# Nanobody substitutions against a Leptolyngbya PAS domain protein

The target is a PAS domain-containing protein from an unclassified Leptolyngbya.

Target sequence: MMRIFAFLERDAILQQLIEGVIVTDVKGRITFVNDAASRLHGVAKLDVLPEDYSEMYHLYTEEGHPYPAAELPLSRAVLKDEVVKEARWRIRRSDGTEILVEGNARPVYDEQGRKIAAVLTLRAL

Starting nanobody, numbered sequentially along the chain: QVQLVESGGGLVQTGGSLRLSCAASGRTSGISWMGWFRQAPGKEREFVSSINRSAGITFYANSVKGRFTISRDNAKNTVYLQMNSLKAEDTAVYYCAARLPGPGAVIDPDYYDYWGQGTQVTVSS

A model of the two together, with the target as the first chain:
Amino acid sequence: MMRIFAFLERDAILQQLIEGVIVTDVKGRITFVNDAASRLHGVAKLDVLPEDYSEMYHLYTEEGHPYPAAELPLSRAVLKDEVVKEARWRIRRSDGTEILVEGNARPVYDEQGRKIAAVLTLRAL
Amino acid sequence: QVQLVESGGGLVQTGGSLRLSCAASGRTSGISWMGWFRQAPGKEREFVSSINRSAGITFYANSVKGRFTISRDNAKNTVYLQMNSLKAEDTAVYYCAARLPGPGAVIDPDYYDYWGQGTQVTVSS
């Protein structure tokens, strides 16, 4: 089987997962936002670095304050090699709606233990 | 600075077991991975095992899988290597190493920032 077909299949699977998925490169630059994550945020901006996550994706703490960018689950995963489970935050969309989400973030390693990405999954509560 | 102190090395018969410990002290809050490397006379230093501080993700060299188990106690800033079913080829100086977050492979000694002085493990028939 050609490697291109396996890549296309995996991309389609990620795009159609029920949970939102956001993937970054090793520096935290957002490289992929699936359909569910795009709907949850109301945006799907690529090439966003960790210092800009909170502003560009409109992220707030459960208490309603702007989420400190360095403390976001995806920032901790990509920059600090942390696995964050069941974290909660709010997304304020441009249409004025606000939702509470729960998510998990982790770094992703190849077979040699090289960090190749970080991934966030999330869902509406 | 981080200081690493290994203990638990010694002489053991083939088929025996040893438990190595590595205690980290100093500015340990930035450490993302701790692990073990070994170097036999006339050979290059080789990867044995590593563990992620946050979630306990582990990697093992193929030569030790199923025989060695790495574990951690974050409250004590200590990692352990349980070595079972020891073989003559396991004879080496075992070095503890620790690293800060980064993209480099966890099996590659060049990406480890801190090193212990080593502890000798000798397996005799």
């Amino acid at each position: 089987m050609m490697r291109i077909f396996a890549f296309l299949e995996r991309d389609a699977i990620l795009q159609q997962l029920i949970e939102g998925v956001i993937v970054t490169d090793v520096k935290g630059r957002i490289t992929f936002v699936n359909d569910a994550a795009s709907r949850l945020h109301g945006v799907a901006k690529l090439d966003v670095l960790p210092e800009d996550y909170s502003e560009m994706y409109h992220l707030y703490t459960e208490e309603g304050h702007p989420y400190p960018a360095a403390e976001l689950p995806l920032s901790r995963a990509v920059l600090k090699d942390e696995v964050v489970k069941e974290a909660r935050w709010r997304i304020r969309r441009s249409d004025g709606t606000e939702i509470l989400v729960e998510g998990n973030a982790r770094p992703v390693y190849d077979e040699q233990g090289r960090k190749i990405a970080a991934v966030l999954t999330l869902r509406a509560l | 600075q981080v200081q690493l102190v290994e203990s638990g090395g010694g002489l053991v018969q083939t088929g025996g077991s040893l438990r190595l410990s590595c205690a980290a002290s100093g500015r340990t809050s930035g450490i993302s991975w701790m692990g073990w490397f070994r170097q036999a006379p006339g050979k290059e230093r080789e990867f044995v095992s590593s563990i992620n501080r946050s979630a306990g993700i582990t990697f093992y060299a193929n030569s030790v899988k199923g025989r060695f188990t790495i574990s951690r106690d974050n409250a004590k800033n200590t990692v352990y290597l349980q070595m079972n079913s020891l073989k003559a080829e396991d004879t080496a100086v075992y070095y503890c190493a620790a690293r800060l977050p980064g993209p480099g492979a966890v099996i590659d000694p060049d990406y480890y920032d801190y090193w212990g002085q080593g502890t000798q493990v000798t397996v005799s028939s």

All structures and outcomes here are computed rather than measured, so real binding may differ.

## CDR1 and CDR2 at the target's Asp81 loop

The first variant changes the nanobody's serine 32 to glutamine, asparagine 52 to tryptophan, serine 54 to asparagine and glycine 102 to proline, and is predicted to weaken binding greatly. Originally, Ser32 hydrogen-bonds to target Asp81, while Asn52 and Ser54 bond to the backbone of target Asp81 and Val83. Larger side chains may crowd this polar patch, but the variant has no reliable pose to check.

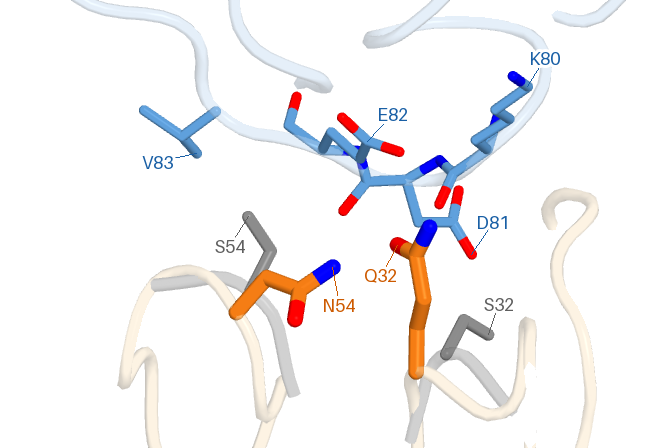
Serine 54 to asparagine and serine 32 to glutamine, overlaid on the earlier pose near target Asp81 to Val83, with old side chains gray, new ones orange and target residues blue. Throughout, dashed lines are the polar contacts of just the one model drawn; the text follows the consensus of the predictions, so the two can differ.

## CDR3 and the target's two loops

Changing serine 54 to tryptophan, proline 101 to arginine and valine 106 to serine puts the design far behind in the prediction. Pro101 normally rests against target Lys80, where arginine could meet charge repulsion, and Val106 lies against target Gly113. The new pose is too uncertain to confirm a cause.

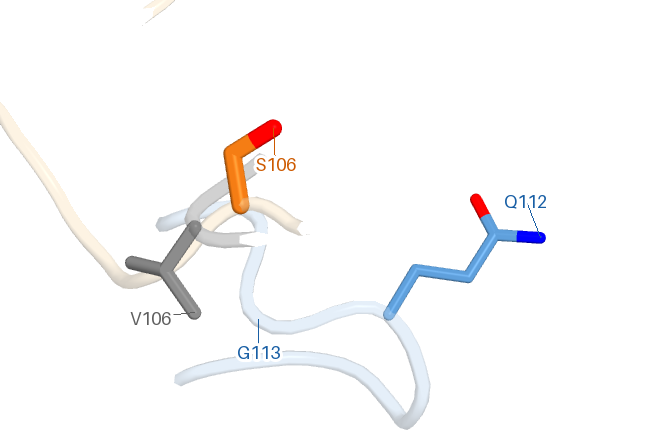
Valine 106 to serine, overlaid on the earlier pose beside target Gln112 and Gly113.

Prolines 101 and 103 to isoleucine, valine 106 to histidine and isoleucine 107 to glutamine together weaken predicted binding sharply. No dependable pose emerges. Removing the prolines may loosen CDR3, while polar side chains may suit target Gly113 and Gln112 less well than Val106 and Ile107 do.

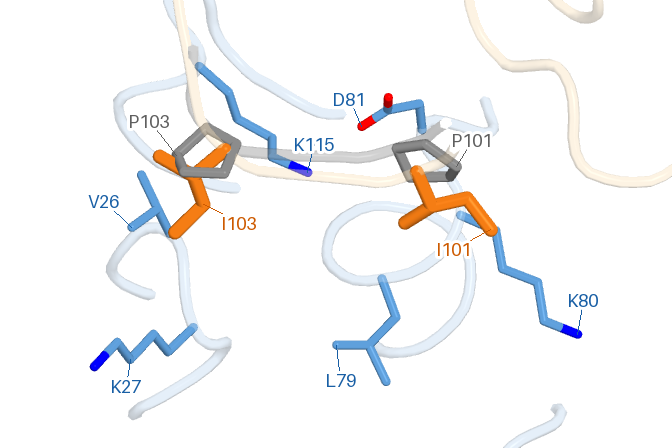
Prolines 101 and 103 to isoleucine, overlaid on the earlier pose near target Lys80, Asp81 and Lys115.

With serine 54 to threonine, alanine 55 to glycine, alanine 105 to proline and isoleucine 107 to valine, the variant comes out far ahead in the prediction and becomes the running best. Thr54 keeps the bond to target Val83, and Pro105 still contacts target Arg114. Gly55 gives up its contact with Val83, and Val107 only grazes target Gln112.

The gains lie elsewhere: the nanobody's Ile57 now packs against target Val83 and Arg106, and its Trp33 hydrogen-bonds to target Tyr109. Glycine may let CDR2 settle closer and proline may stiffen CDR3, though neither is tested alone. All four substitutions carry forward.

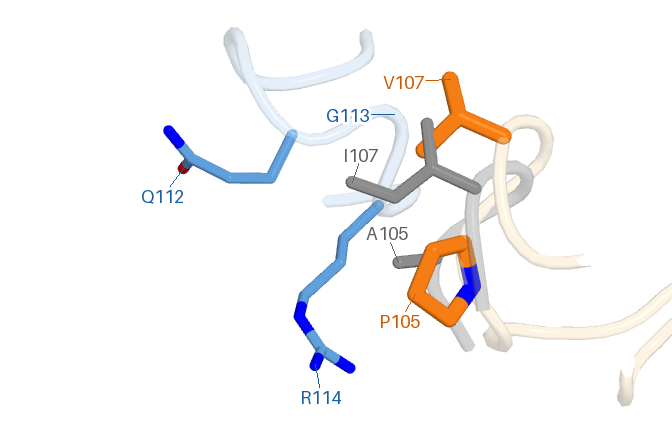
Alanine 105 to proline and isoleucine 107 to valine, beside target Gln112, Gly113 and Arg114.

## CDR2 and the surface around target Tyr109

Tryptophan 33 to phenylalanine, threonine 54 to serine and isoleucine 57 to lysine are together predicted to weaken binding substantially. Phe33 touches target Tyr109 but cannot hydrogen-bond to it, and both Ser54 and Asn52 lack the earlier bonds to the target backbone. Ile57 spans target Val83, Arg106, Pro107 and Tyr109, whereas Lys57 retains only Tyr109. A positive charge plausibly fits poorly on this largely nonpolar patch beside an arginine.

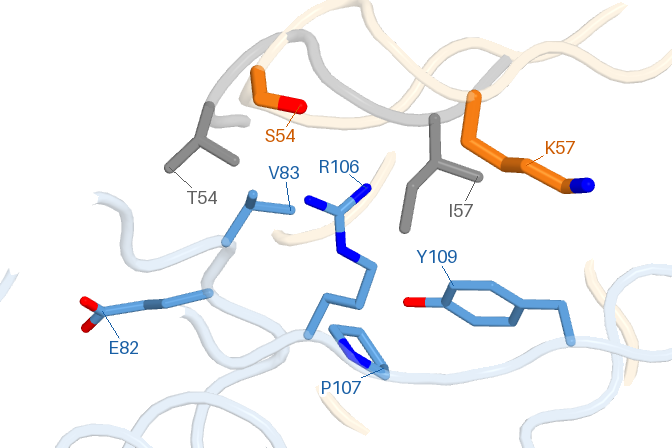
Isoleucine 57 to lysine and threonine 54 to serine, near target Val83, Arg106 and Tyr109.

A variant with isoleucine 57 to aspartate, phenylalanine 59 to tyrosine and proline 105 to leucine falls far behind in the prediction. Although aspartate could in principle pair with target Arg106, it sacrifices Ile57's nonpolar surface. Tyrosine adds a hydroxyl where Phe59 meets target Tyr109 and Gly113. Without a trustworthy pose, these effects remain guesses.

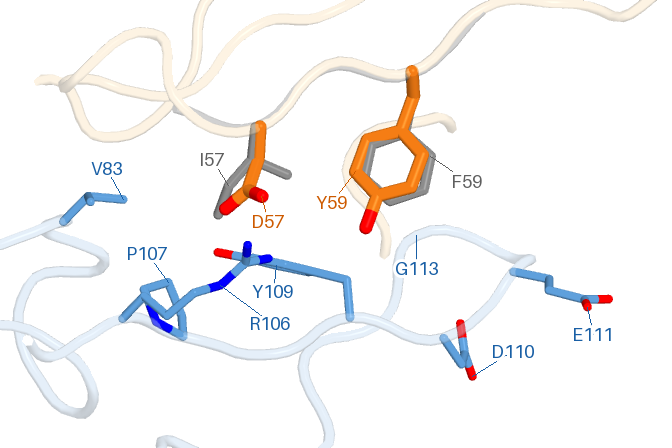
Phenylalanine 59 to tyrosine and isoleucine 57 to aspartate, overlaid on the earlier pose near target Arg106, Tyr109 and Gly113.

Threonine 54 to arginine, phenylalanine 59 to tryptophan and proline 101 to aspartate bring a large predicted loss of binding. The new charges look complementary to target Glu82 and Lys80, yet the nanobody cannot be placed with confidence. Tryptophan may be too bulky for Phe59's place against target Tyr109 and Gly113.

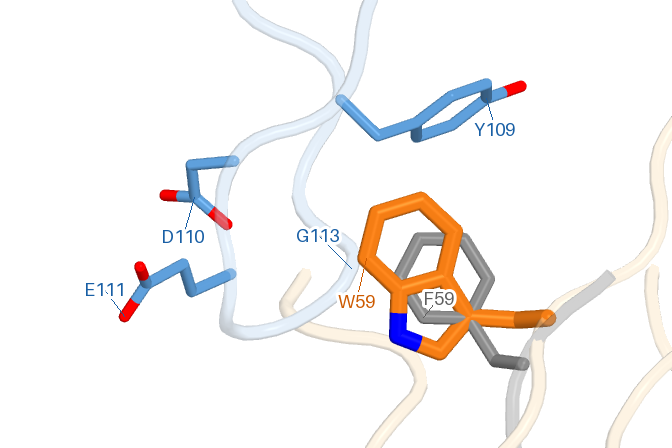
Phenylalanine 59 to tryptophan, near target Tyr109 and Gly113.

## Around target Lys80 to Val83

Changing asparagine 52 to aspartate, proline 101 to threonine and proline 103 to leucine leaves the variant far behind in the prediction, with an uncertain pose. Asn52 bonds to the backbone of target Asp81. Aspartate has a similar shape, but it cannot donate a side-chain hydrogen bond and brings negative charge to an acidic loop. The lost prolines may also contribute.

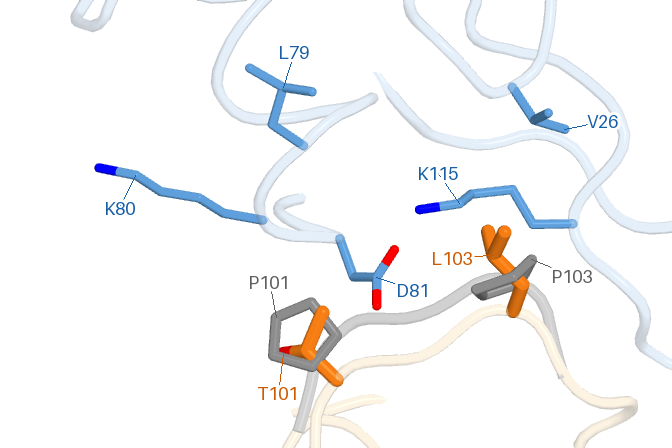
Proline 101 to threonine and proline 103 to leucine, near target Lys80, Asp81 and Lys115.

The combination of threonine 54 to lysine, isoleucine 57 to methionine, valine 106 to threonine and valine 107 to isoleucine is predicted to weaken binding greatly. Lys54 forms a salt bridge with target Glu82 but loses the bond to target Val83. Met57 keeps only target Tyr109 from isoleucine's broad patch, and Thr106 keeps its backbone bond to target Gly113 without valine's packing. An exposed salt bridge, even with Ile107 reaching target Gln112, seems poor compensation.

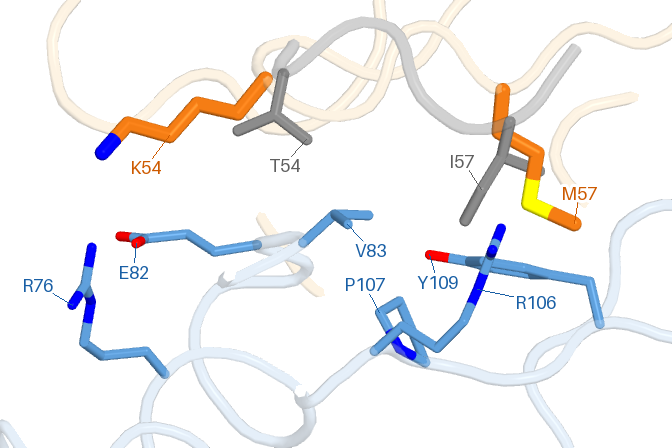
Isoleucine 57 to methionine and threonine 54 to lysine, near target Glu82, Val83 and Tyr109.

With serine 32 to tyrosine, glycine 104 to leucine and valine 107 to isoleucine, predicted binding weakens steeply and no clear pose forms. Ile107 is compatible with the starting pose, so suspicion falls on the others. Tyrosine may not fit where Ser32 bonds to target Asp81, and Gly104, which only brushes target Gly113, may be needed for the loop's turn.

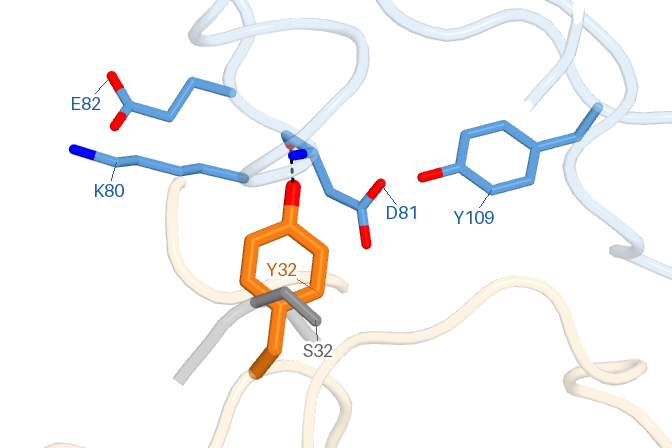
Serine 32 to tyrosine, near target Lys80, Asp81 and Glu82.

Threonine 54 to isoleucine, glycine 102 to lysine and proline 105 to tyrosine leave the design far behind in the prediction. Tyr105 extends proline's contact with target Arg114 to Gln112 and Gly113. Ile54 bonds to target Val83 through its backbone, and Lys102 hardly reaches target Asp81. Ile57 loses target Tyr109, but the contacts do not fully explain so large a drop.

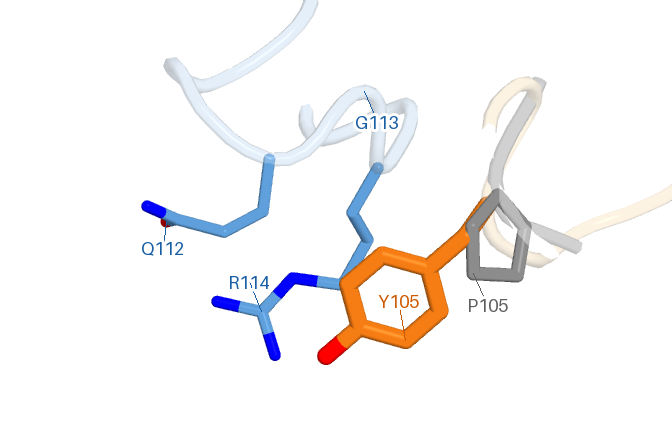
Proline 105 to tyrosine, beside target Gln112, Gly113 and Arg114.

A variant carrying asparagine 52 to glycine, glycine 102 to isoleucine and valine 107 to alanine is predicted to bind much more weakly. Glycine removes the amide that reaches the backbone of target Asp81, while isoleucine adds bulk near that same residue. Either could account for the unresolved pose.

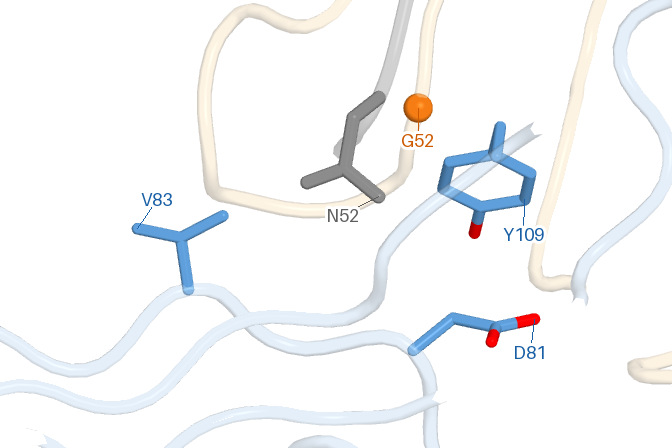
Asparagine 52 to glycine, near target Asp81, Val83 and Tyr109.

Serine 32 to asparagine, threonine 54 to asparagine and proline 101 to alanine come out far behind in the prediction. The asparagines preserve the hydrogen bonds to target Asp81 and Val83. However, Ala101 loses proline's packing against target Lys80, and the nanobody's Val106 loses target Tyr109. Keeping these polar contacts appears insufficient when CDR3 fits less closely.

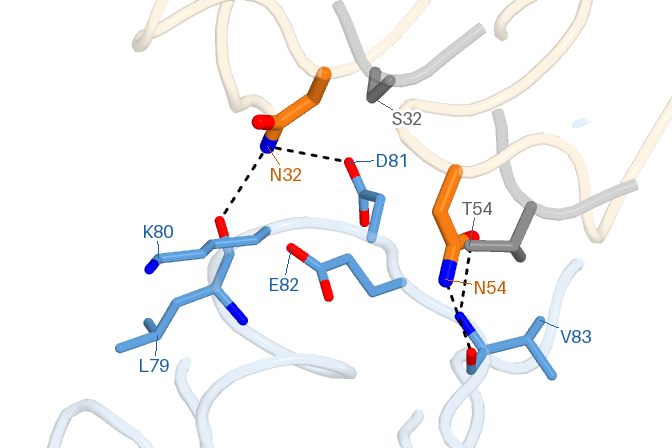
Serine 32 and threonine 54 to asparagine, along target Lys80 to Val83.

Changing serine 32 to threonine, asparagine 52 to phenylalanine, arginine 53 to asparagine and glycine 102 to alanine greatly weakens predicted binding. Phenylalanine cannot reproduce Asn52's bond to target Asp81, and the charge behind Arg53's salt bridge with target Glu82 is removed. The pose is unreliable, so the cause stays open.

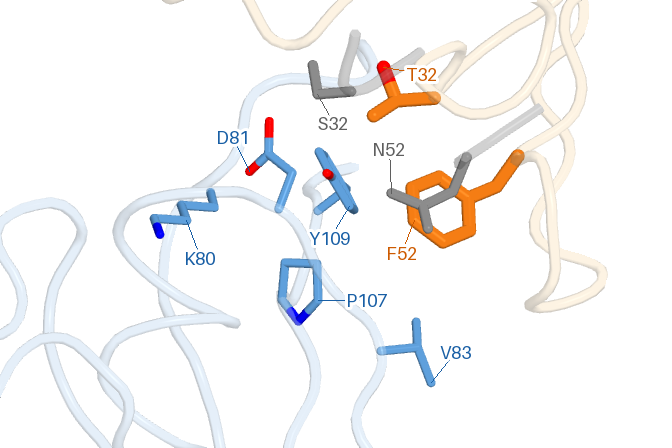
Asparagine 52 to phenylalanine and serine 32 to threonine, near target Asp81 and Val83.

## The aromatic contacts with target Tyr109

Tryptophan 33 to arginine, asparagine 52 to methionine and valine 106 to isoleucine put the variant far behind in the prediction, without a credible pose. Arginine removes the ring that meets target Tyr109, and methionine lacks the amide that bonds to target Asp81. Both ends of the site may suffer at once.

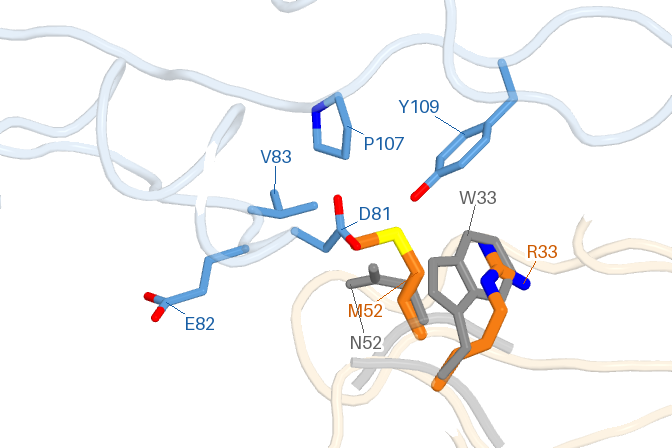
Asparagine 52 to methionine and tryptophan 33 to arginine, near target Asp81, Val83 and Tyr109.

With phenylalanine 59 to leucine, glycine 102 to serine and proline 105 to aspartate, binding is predicted to weaken heavily. Leucine lacks the flat face that Phe59 presents to target Tyr109 and Gly113. Aspartate might attract target Arg114, but it gives up proline's rigidity. The modelled pose is too doubtful to separate these effects.

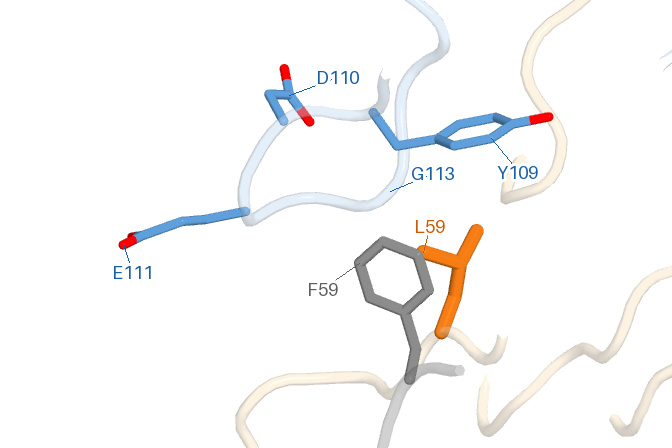
Phenylalanine 59 to leucine, near target Tyr109 and Gly113.

Tryptophan 33 to phenylalanine, arginine 53 to leucine and threonine 54 to serine are together predicted to strengthen binding, and this variant becomes the running best. Phe33 packs against target Tyr109 without a hydrogen bond, and Leu53 makes no lasting contact, so the salt bridge with target Glu82 appears dispensable. Ser54 touches Glu82 and bonds to the backbone of target Val83.

In CDR3, Val106 loses target Tyr109, but Pro101 gains target Asp81, Pro105 gains target Gln112, and Pro103 forms a backbone bond with target Lys115. Phe33 and Ser54 also appear in the much poorer Lys57 variant, which points toward lysine as the problem there, although position 53 differs too.

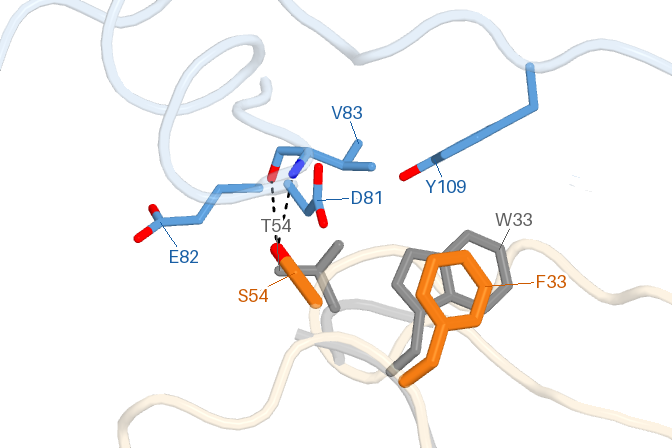
Threonine 54 to serine and tryptophan 33 to phenylalanine, near target Glu82, Val83 and Tyr109.

## What this target wants

This last variant is the best overall, far ahead of the start in the prediction and with a confidently modelled interface. It differs from the start at Phe33, Leu53, Gly55, Pro105 and Val107, with position 54 back to serine.

Final sequence: QVQLVESGGGLVQTGGSLRLSCAASGRTSGISFMGWFRQAPGKEREFVSSINLSGGITFYANSVKGRFTISRDNAKNTVYLQMNSLKAEDTAVYYCAARLPGPGPVVDPDYYDYWGQGTQVTVSS

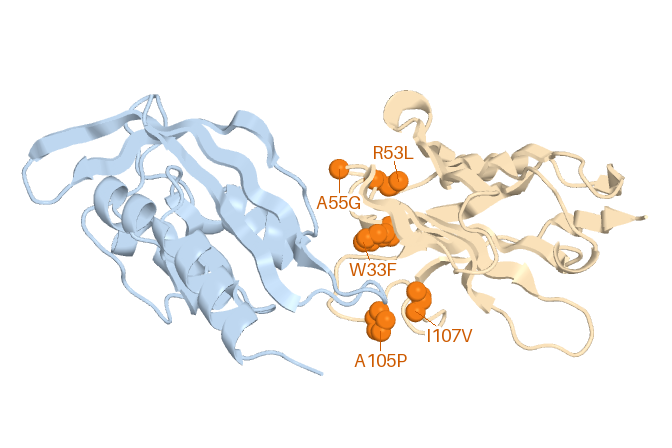
The final complex, with the target pale blue, the nanobody pale orange and side chains that differ from the start as orange spheres.

The predictions favor compact polar side chains along target Asp81 to Val83: Ser32, Asn52, and serine or threonine at 54. On the surface formed by target Val83, Arg106 and Tyr109, they favor the branched, nonpolar Ile57, with aromatic rings at nanobody positions 33 and 59 against Tyr109.

In CDR3, they favor prolines at 101, 103 and 105, glycines at 102 and 104, and small nonpolar residues such as Val106 and Val107. This loop rests on target Lys80 and Asp81 and makes backbone hydrogen bonds with target Gln112, Gly113 and Lys115.

The predictions discourage replacing Asn52 or Ile57, adding bulk near target Asp81, removing CDR3's prolines or glycines, and trading close packing for charge pairs. Because every variant combines substitutions, these preferences are inferences from groups of changes.